User: What surface of the target does the binder cover?

Advisor: The target is a DUF1934 domain-containing protein from Anaerovibrio. The binder, a 63-residue minibinder, covers a face of strands and adjoining loops that mixes hydrophobic and charged side chains. Every structure and outcome here is a computer prediction, with binding judged from a modelled interface and never measured.

User: These are the starting sequences.

Target: MSEVNAGLDKVKISIRARQEAPDGHVENLHHRMKGRYFFKGGKHYLRYEDKYLDGESRVPTTIKVSDEELVILRHGAAKTEQRFVPRQETRSDYHTPYGVMELVMRTERLQSCFAESSGCAKVAYHLTANGSPVGNYEIEIKVEAD

Binder: RRREKRKVRRILRRLIRRISSRELRRMLERLLRDYDDNDDDEVRDVAYPIAEIFGPSFGVYDR

Folding the sequences together gives this model.
Amino acid sequence: MSEVNAGLDKVKISIRARQEAPDGHVENLHHRMKGRYFFKGGKHYLRYEDKYLDGESRVPTTIKVSDEELVILRHGAAKTEQRFVPRQETRSDYHTPYGVMELVMRTERLQSCFAESSGCAKVAYHLTANGSPVGNYEIEIKVEAD
Amino acid sequence: RRREKRKVRRILRRLIRRISSRELRRMLERLLRDYDDNDDDEVRDVAYPIAEIFGPSFGVYDR
């Protein structure tokens, strides 16, 4: 018997991302995929498999959302975690054979509104790696029943 | 495949140019050289998450 809500539902997920580099260069992306949604322990979960560079590799991805935080977990060849807490800095170390990348996310805004199998989450943050500013990011995640 | 490899290379090169940390730049330069010099899965497996984290997030790559 599953320990999660029995409402593992198929969803369409839309992610819009905007990155502004320190030099002012801006990139925008709109990515759509299908995945699963469930609600457990007061948190909204999105699970999907993204496609990487070659169009064939999959990156299993979980996004956890609540009023207090948004967490992106990627379970590809290497596991990565980015945690966003409004008005706080959070840190994640990414270990590679080339060294450690110390990621710091300073979250300015986190907004979420979820209902039965539909919702939206928005996060705005600044990313620093090993003390060096990388850019300002705005991510909008939208979910609707498939 | 070559189109996707160019996207990752572009992200890494842009990141190298803009970061101020010498240590991080050296790490990324070593990664980029290995990425350019071979198709080793282990090198690719390091480069892909970096491109996703530092690119325009979630959608640096093909949908």

Each candidate alters the best design so far. What does V46T do in the binder's third helix?

Advisor: It is predicted to be harmless, with no gain. Val46 rests against the target's Thr96, Pro97 and Tyr98. Threonine, similar in shape, loses Pro97 but hydrogen-bonds to the backbone of the target's Tyr94, apparently an even trade.

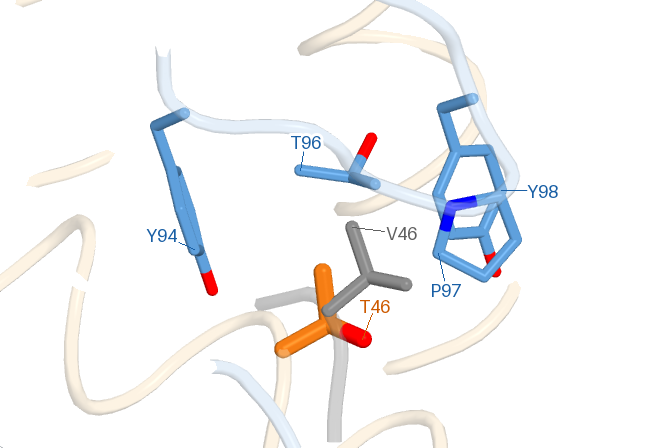
V46T beside the target's Tyr94, Thr96, Pro97 and Tyr98, with the old side chain gray, the new one orange and target residues blue. Only one of the repeated predictions is pictured each time, with dashes for its possible hydrogen bonds; the discussion ignores those that don't recur across predictions.

User: And D62N, near the binder's tail end?

Advisor: The modelled interaction stays about the same. Asp62 only grazes the target's His31 and Lys51, and asparagine finds no lasting partner, so the charge seems to contribute little in this pose.

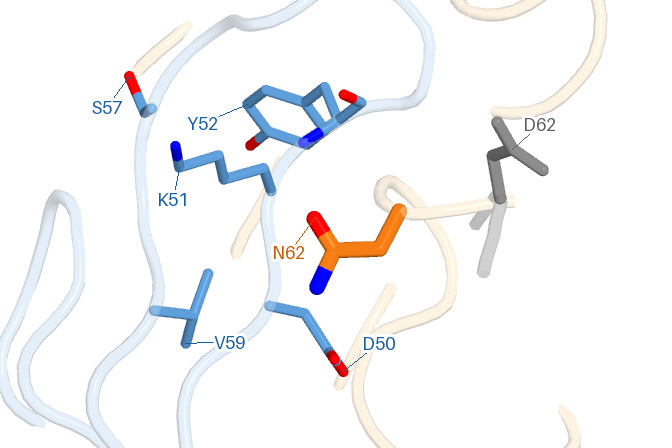
D62N near the target's Asp50, Lys51 and Tyr52, with the old binder laid onto the new pose.

User: What about Y48W in the third helix?

Advisor: This candidate is about as likely to bind, by the model. The binder's Tyr48 lies against the target's Tyr52, and tryptophan also reaches Leu53 and Asp54. However, the binder's Glu52 loses its salt bridge to the target's Arg74, which may offset the broader contact.

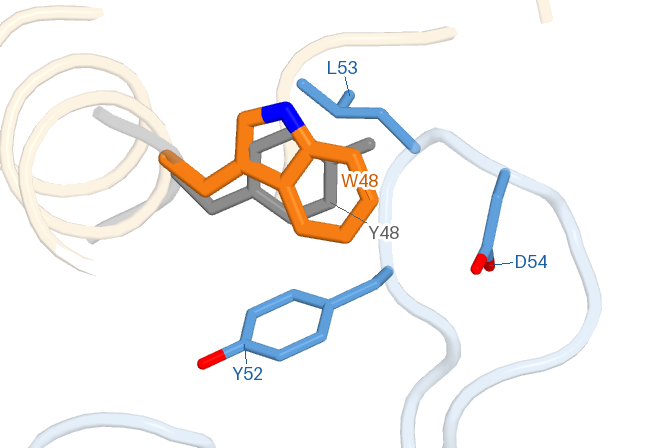
Y48W with the target's Tyr52, Leu53 and Asp54.

User: How does Y61W fare in the tail?

Advisor: Predicted binding is essentially unchanged. Tyr61 touches the target's Tyr52 and Leu53, while tryptophan keeps only Leu53. The binder's Arg30 also loses its hydrogen bond to the backbone of the target's Tyr98, with no evident cost.

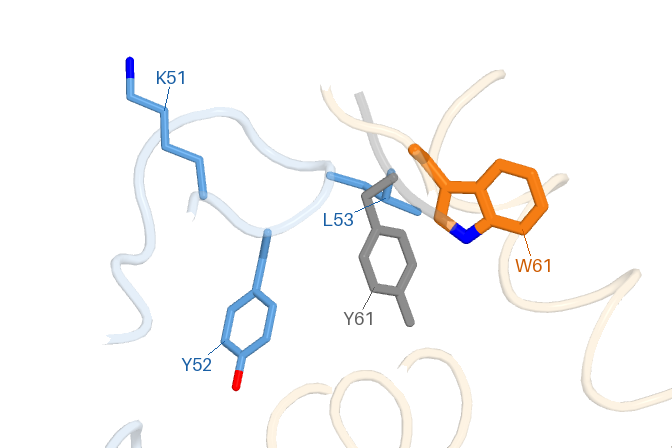
Y61W with the target's Lys51, Tyr52 and Leu53.

User: Does R63K matter?

Advisor: The model sees no real difference. Neither arginine nor lysine at the binder's tip stays in contact with the target, and the positive charge is preserved.

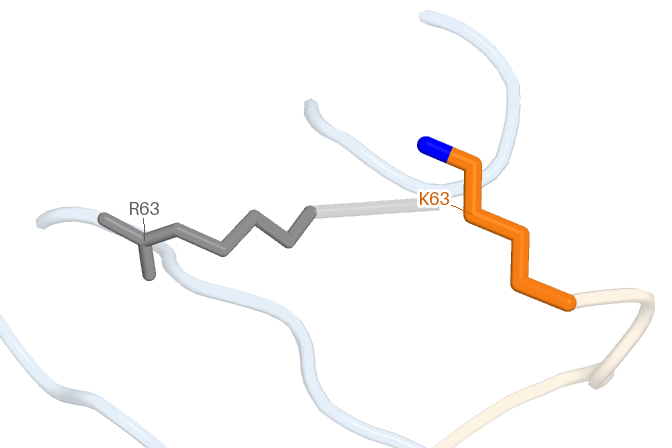
R63K with the old binder laid onto the new pose and no target residue near enough to draw.

User: What happens with E52N in the third helix?

Advisor: The replacement is predicted to be neutral. The binder's Glu52 touches the target's Tyr52 and forms a salt bridge with Arg74, but sits near the negative Asp50. Asparagine still touches Tyr52 and Arg74, and probably sheds attraction and repulsion in similar measure.

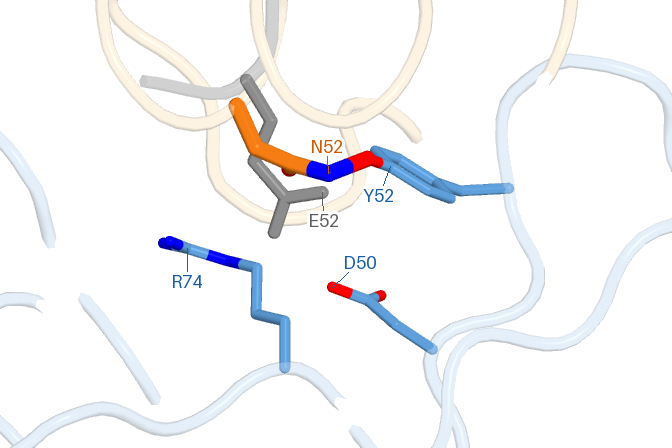
E52N with the target's Asp50, Tyr52 and Arg74.

User: And Y48F?

Advisor: The modelled interaction holds level. Phenylalanine meets the target's Tyr52 just as tyrosine does, suggesting the hydroxyl is dispensable here.

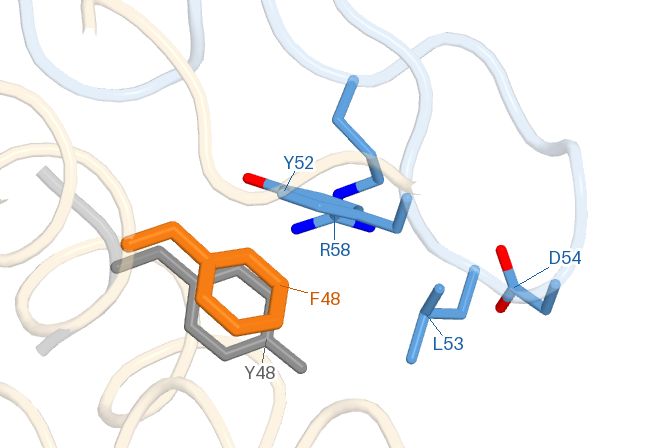
Y48F with the target's Tyr52, Leu53, Asp54 and Arg58.

User: What does I50L do in the same helix?

Advisor: It is predicted to be harmless. Both hydrophobic side chains sit against the target's Tyr94 and Met101. Other contacts come and go, including a new salt bridge from the binder's Arg10 to the target's Glu27, without net benefit. The starting design remains the best design so far.

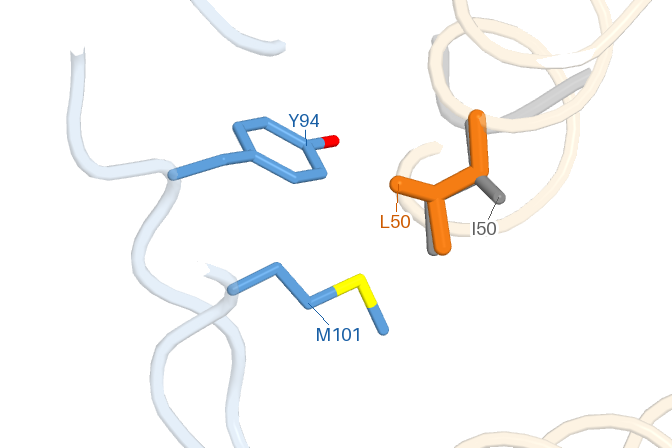
I50L with the target's Tyr94 and Met101.

User: What about E52D?

Advisor: This candidate is predicted to bind far more tightly and becomes the best design so far. The shorter aspartate gives up contact with the target's Tyr52, but keeps the Arg74 salt bridge and no longer crowds Asp50. Given the neutral result with asparagine, the likely advantage is keeping the attraction while easing the repulsion.

The surroundings adjust too. The binder's Tyr48 gains a hydrogen bond to the backbone of the target's Asp54, and the binder's Phe58 and Val60 now meet the target's His31 and Tyr52, respectively.

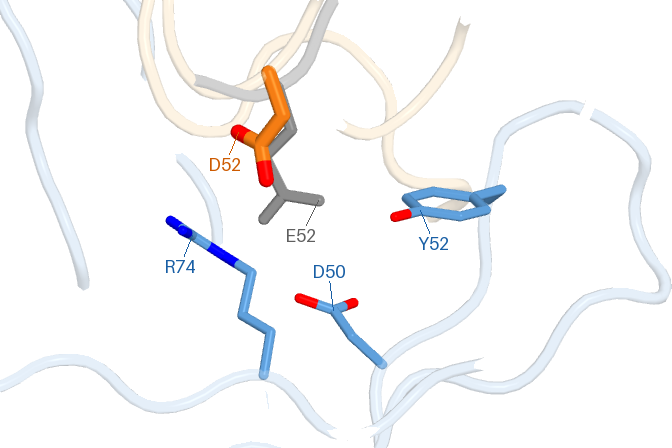
E52D with the target's Asp50, Tyr52 and Arg74.

User: With E52D carried forward, what does D62N do?

Advisor: It is now predicted to be harmful. In this design, Asp62 holds the target's Lys51 through a salt bridge and a backbone hydrogen bond. Asparagine loses both and merely brushes the target's Leu53, Asp54 and Gly55. The binder's Arg44 also loses its salt bridge to that Asp54. A replacement tolerated in a loose tail can evidently matter once the tail is engaged.

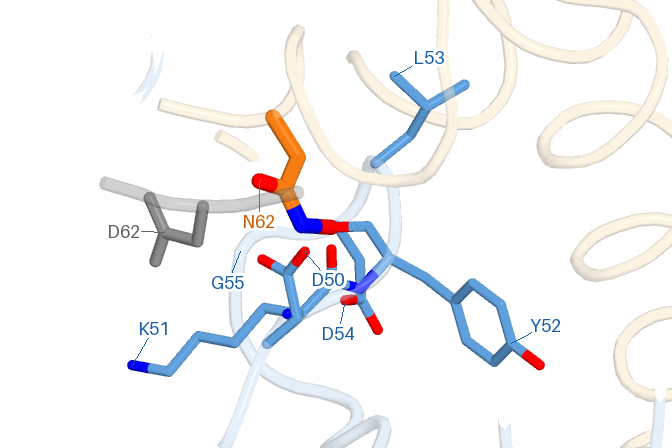
D62N with the target's Lys51, Leu53, Asp54 and Gly55.

User: How about Y48L?

Advisor: The modelled interaction gets weaker. The binder's Tyr48 now spans the target's Tyr52, Leu53 and Asp54, hydrogen-bonding to the Asp54 backbone. Leucine loses that bond and Leu53, and the salt bridge from the binder's Arg44 to Asp54 goes too. Since phenylalanine and tryptophan are tolerated in the starting design, a broad aromatic ring may be what suits this spot.

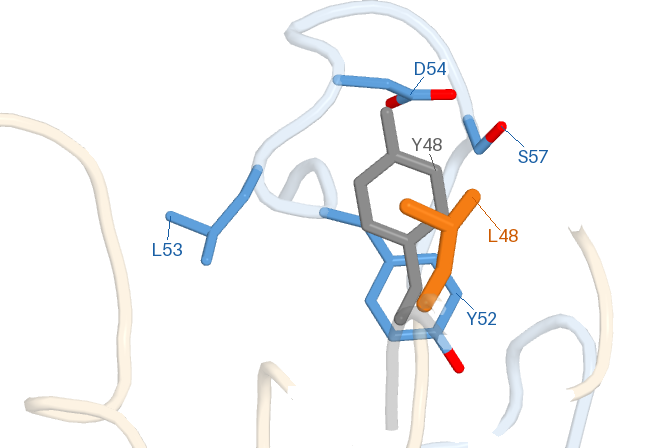
Y48L with the target's Tyr52, Leu53, Asp54 and Ser57.

User: And R44Y, also in the third helix?

Advisor: By the model, this candidate is far less likely to bind. Arg44 forms salt bridges with the target's Asp54 and Glu56, whereas uncharged tyrosine simply leans on the target's Tyr52. The binder's Tyr48 also loses its hydrogen bond to Asp54. This acidic loop appears to need a positive partner.

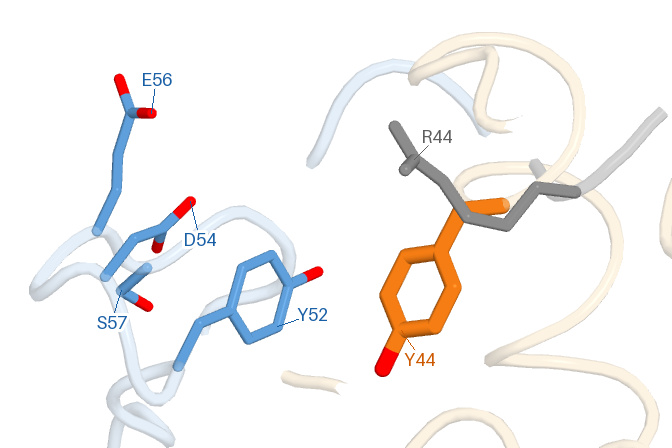
R44Y with the target's Tyr52, Asp54, Glu56 and Ser57.

User: What does R14L do in the first helix?

Advisor: Predicted binding hardly moves, so the replacement is not kept. Arg14 only skims the target's His25, and leucine makes no lasting contact. The salt bridge from the binder's Asp62 to the target's Lys51 also disappears, suggesting that its loss alone does not explain the second D62N result.

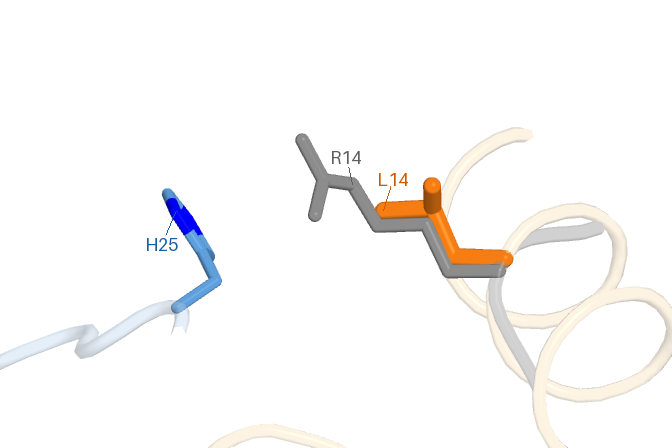
R14L with the target's His25.

User: What about F54D, at the end of the third helix?

Advisor: It is predicted to destabilize the complex severely. The binder's Phe54 nestles among the target's Met101, Leu103, Leu127, Ala129 and Val134, while its backbone hydrogen-bonds to Gln19 and Tyr137. The model cannot place the aspartate candidate reliably, so its contacts are unknown. The cost of burying a charge among hydrophobic side chains is a plausible cause.

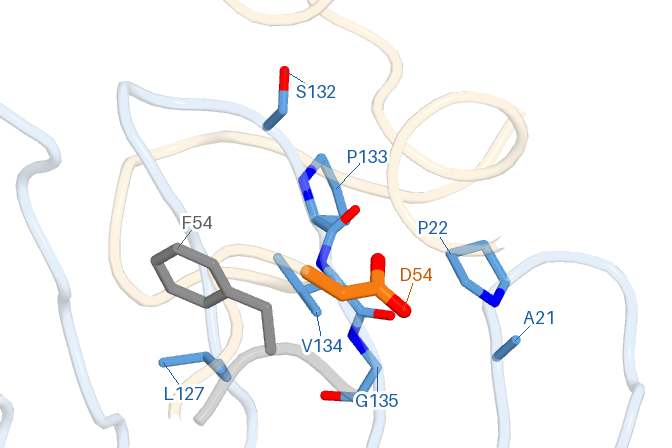
F54D laid onto the earlier design's pose, near the target's Ala21, Leu127 and Val134.

User: How does V46A fare?

Advisor: This candidate is predicted to bind more weakly. Val46 touches the target's Thr96 and Tyr98, but alanine reaches only Tyr98, and some binder tail contacts lapse too. Together with threonine's earlier tolerance, this suggests that a small branched side chain fills the space better.

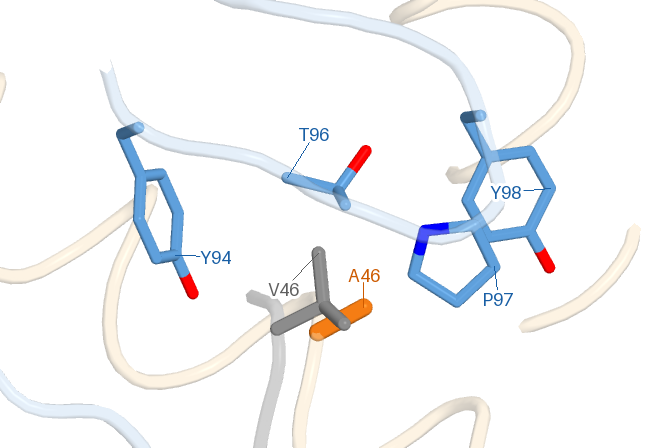
V46A with the target's Tyr94, Thr96, Pro97 and Tyr98.

User: And Y61A?

Advisor: The modelled interaction weakens. Tyr61 now lies among the target's His31, Asp50, Lys51, Tyr52 and Val59, and hydrogen-bonds to Arg74. Alanine loses all of this and just grazes the target's Gly55. A large ring probably helps seat the tail, consistent with tryptophan being tolerated in the starting design.

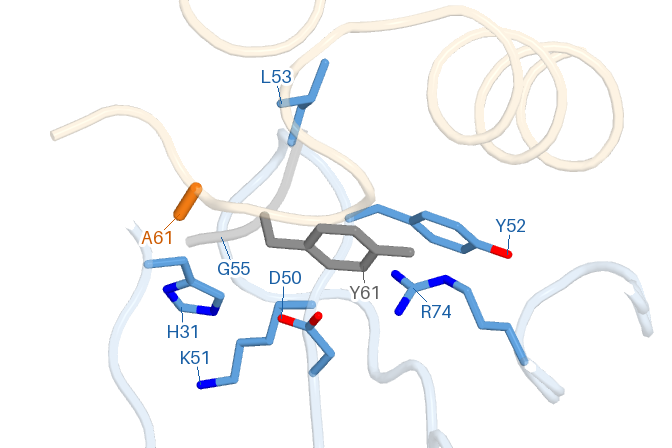
Y61A with the target's His31, Lys51, Tyr52, Gly55 and Arg74.

User: What does F54L do?

Advisor: It is predicted to stabilize the complex and becomes the best design so far. Leucine keeps the backbone hydrogen bonds to the target's Gln19 and Tyr137 and still touches Met101 and Val134. It loses Leu103, Leu127 and Ala129, and the binder's Asp62 loses its salt bridge, so the contacts do not explain the gain. Unlike aspartate, leucine stays hydrophobic, and it may fit more easily than a rigid ring.

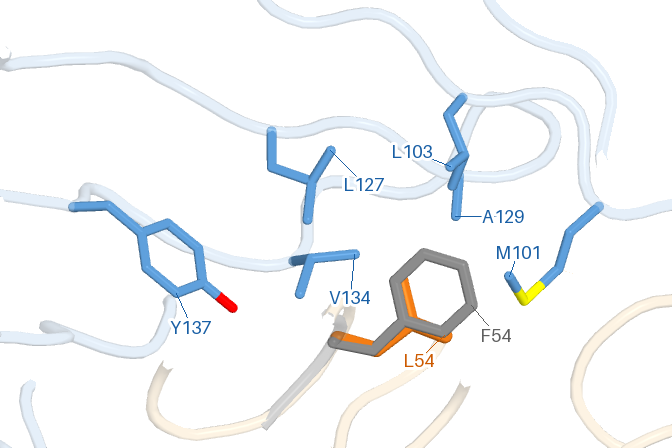
F54L with the target's Met101, Leu103, Leu127, Ala129, Val134 and Tyr137.

User: Which design is best overall?

Advisor: The one carrying E52D/F54L. It has a confidently modelled interface and is predicted to bind far more tightly than the start.

Its sequence: RRREKRKVRRILRRLIRRISSRELRRMLERLLRDYDDNDDDEVRDVAYPIADILGPSFGVYDR

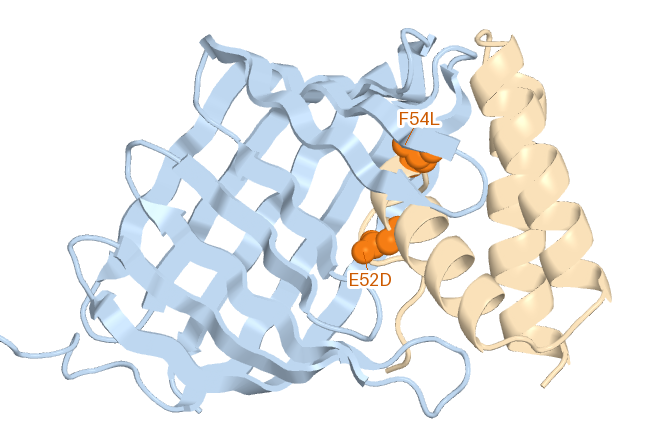
The whole final complex, with the target pale blue, the binder pale orange and the E52D/F54L side chains as orange spheres.

User: What does this target want from a binder?

Advisor: The predictions favor a short acidic side chain at binder position 52, pairing with the target's Arg74 while avoiding Asp50. At position 54 they favor a hydrophobic residue by the target's Met101 and Val134, with leucine ahead of phenylalanine. Position 44 is best kept positive, facing the target's acidic loop around Asp54.

Around these, the model prefers aromatic rings at binder positions 48 and 61 near the target's Tyr52, valine or threonine at 46, isoleucine or leucine at 50, and aspartate at 62 once the tail lies against the target's Lys51. Binder positions 14 and 63 tolerate the replacements tried.

The predictions argue against a negative charge at binder position 54, removing the charge at 44 or an engaged 62, and shrinking 46 or 61 to alanine or 48 to leucine.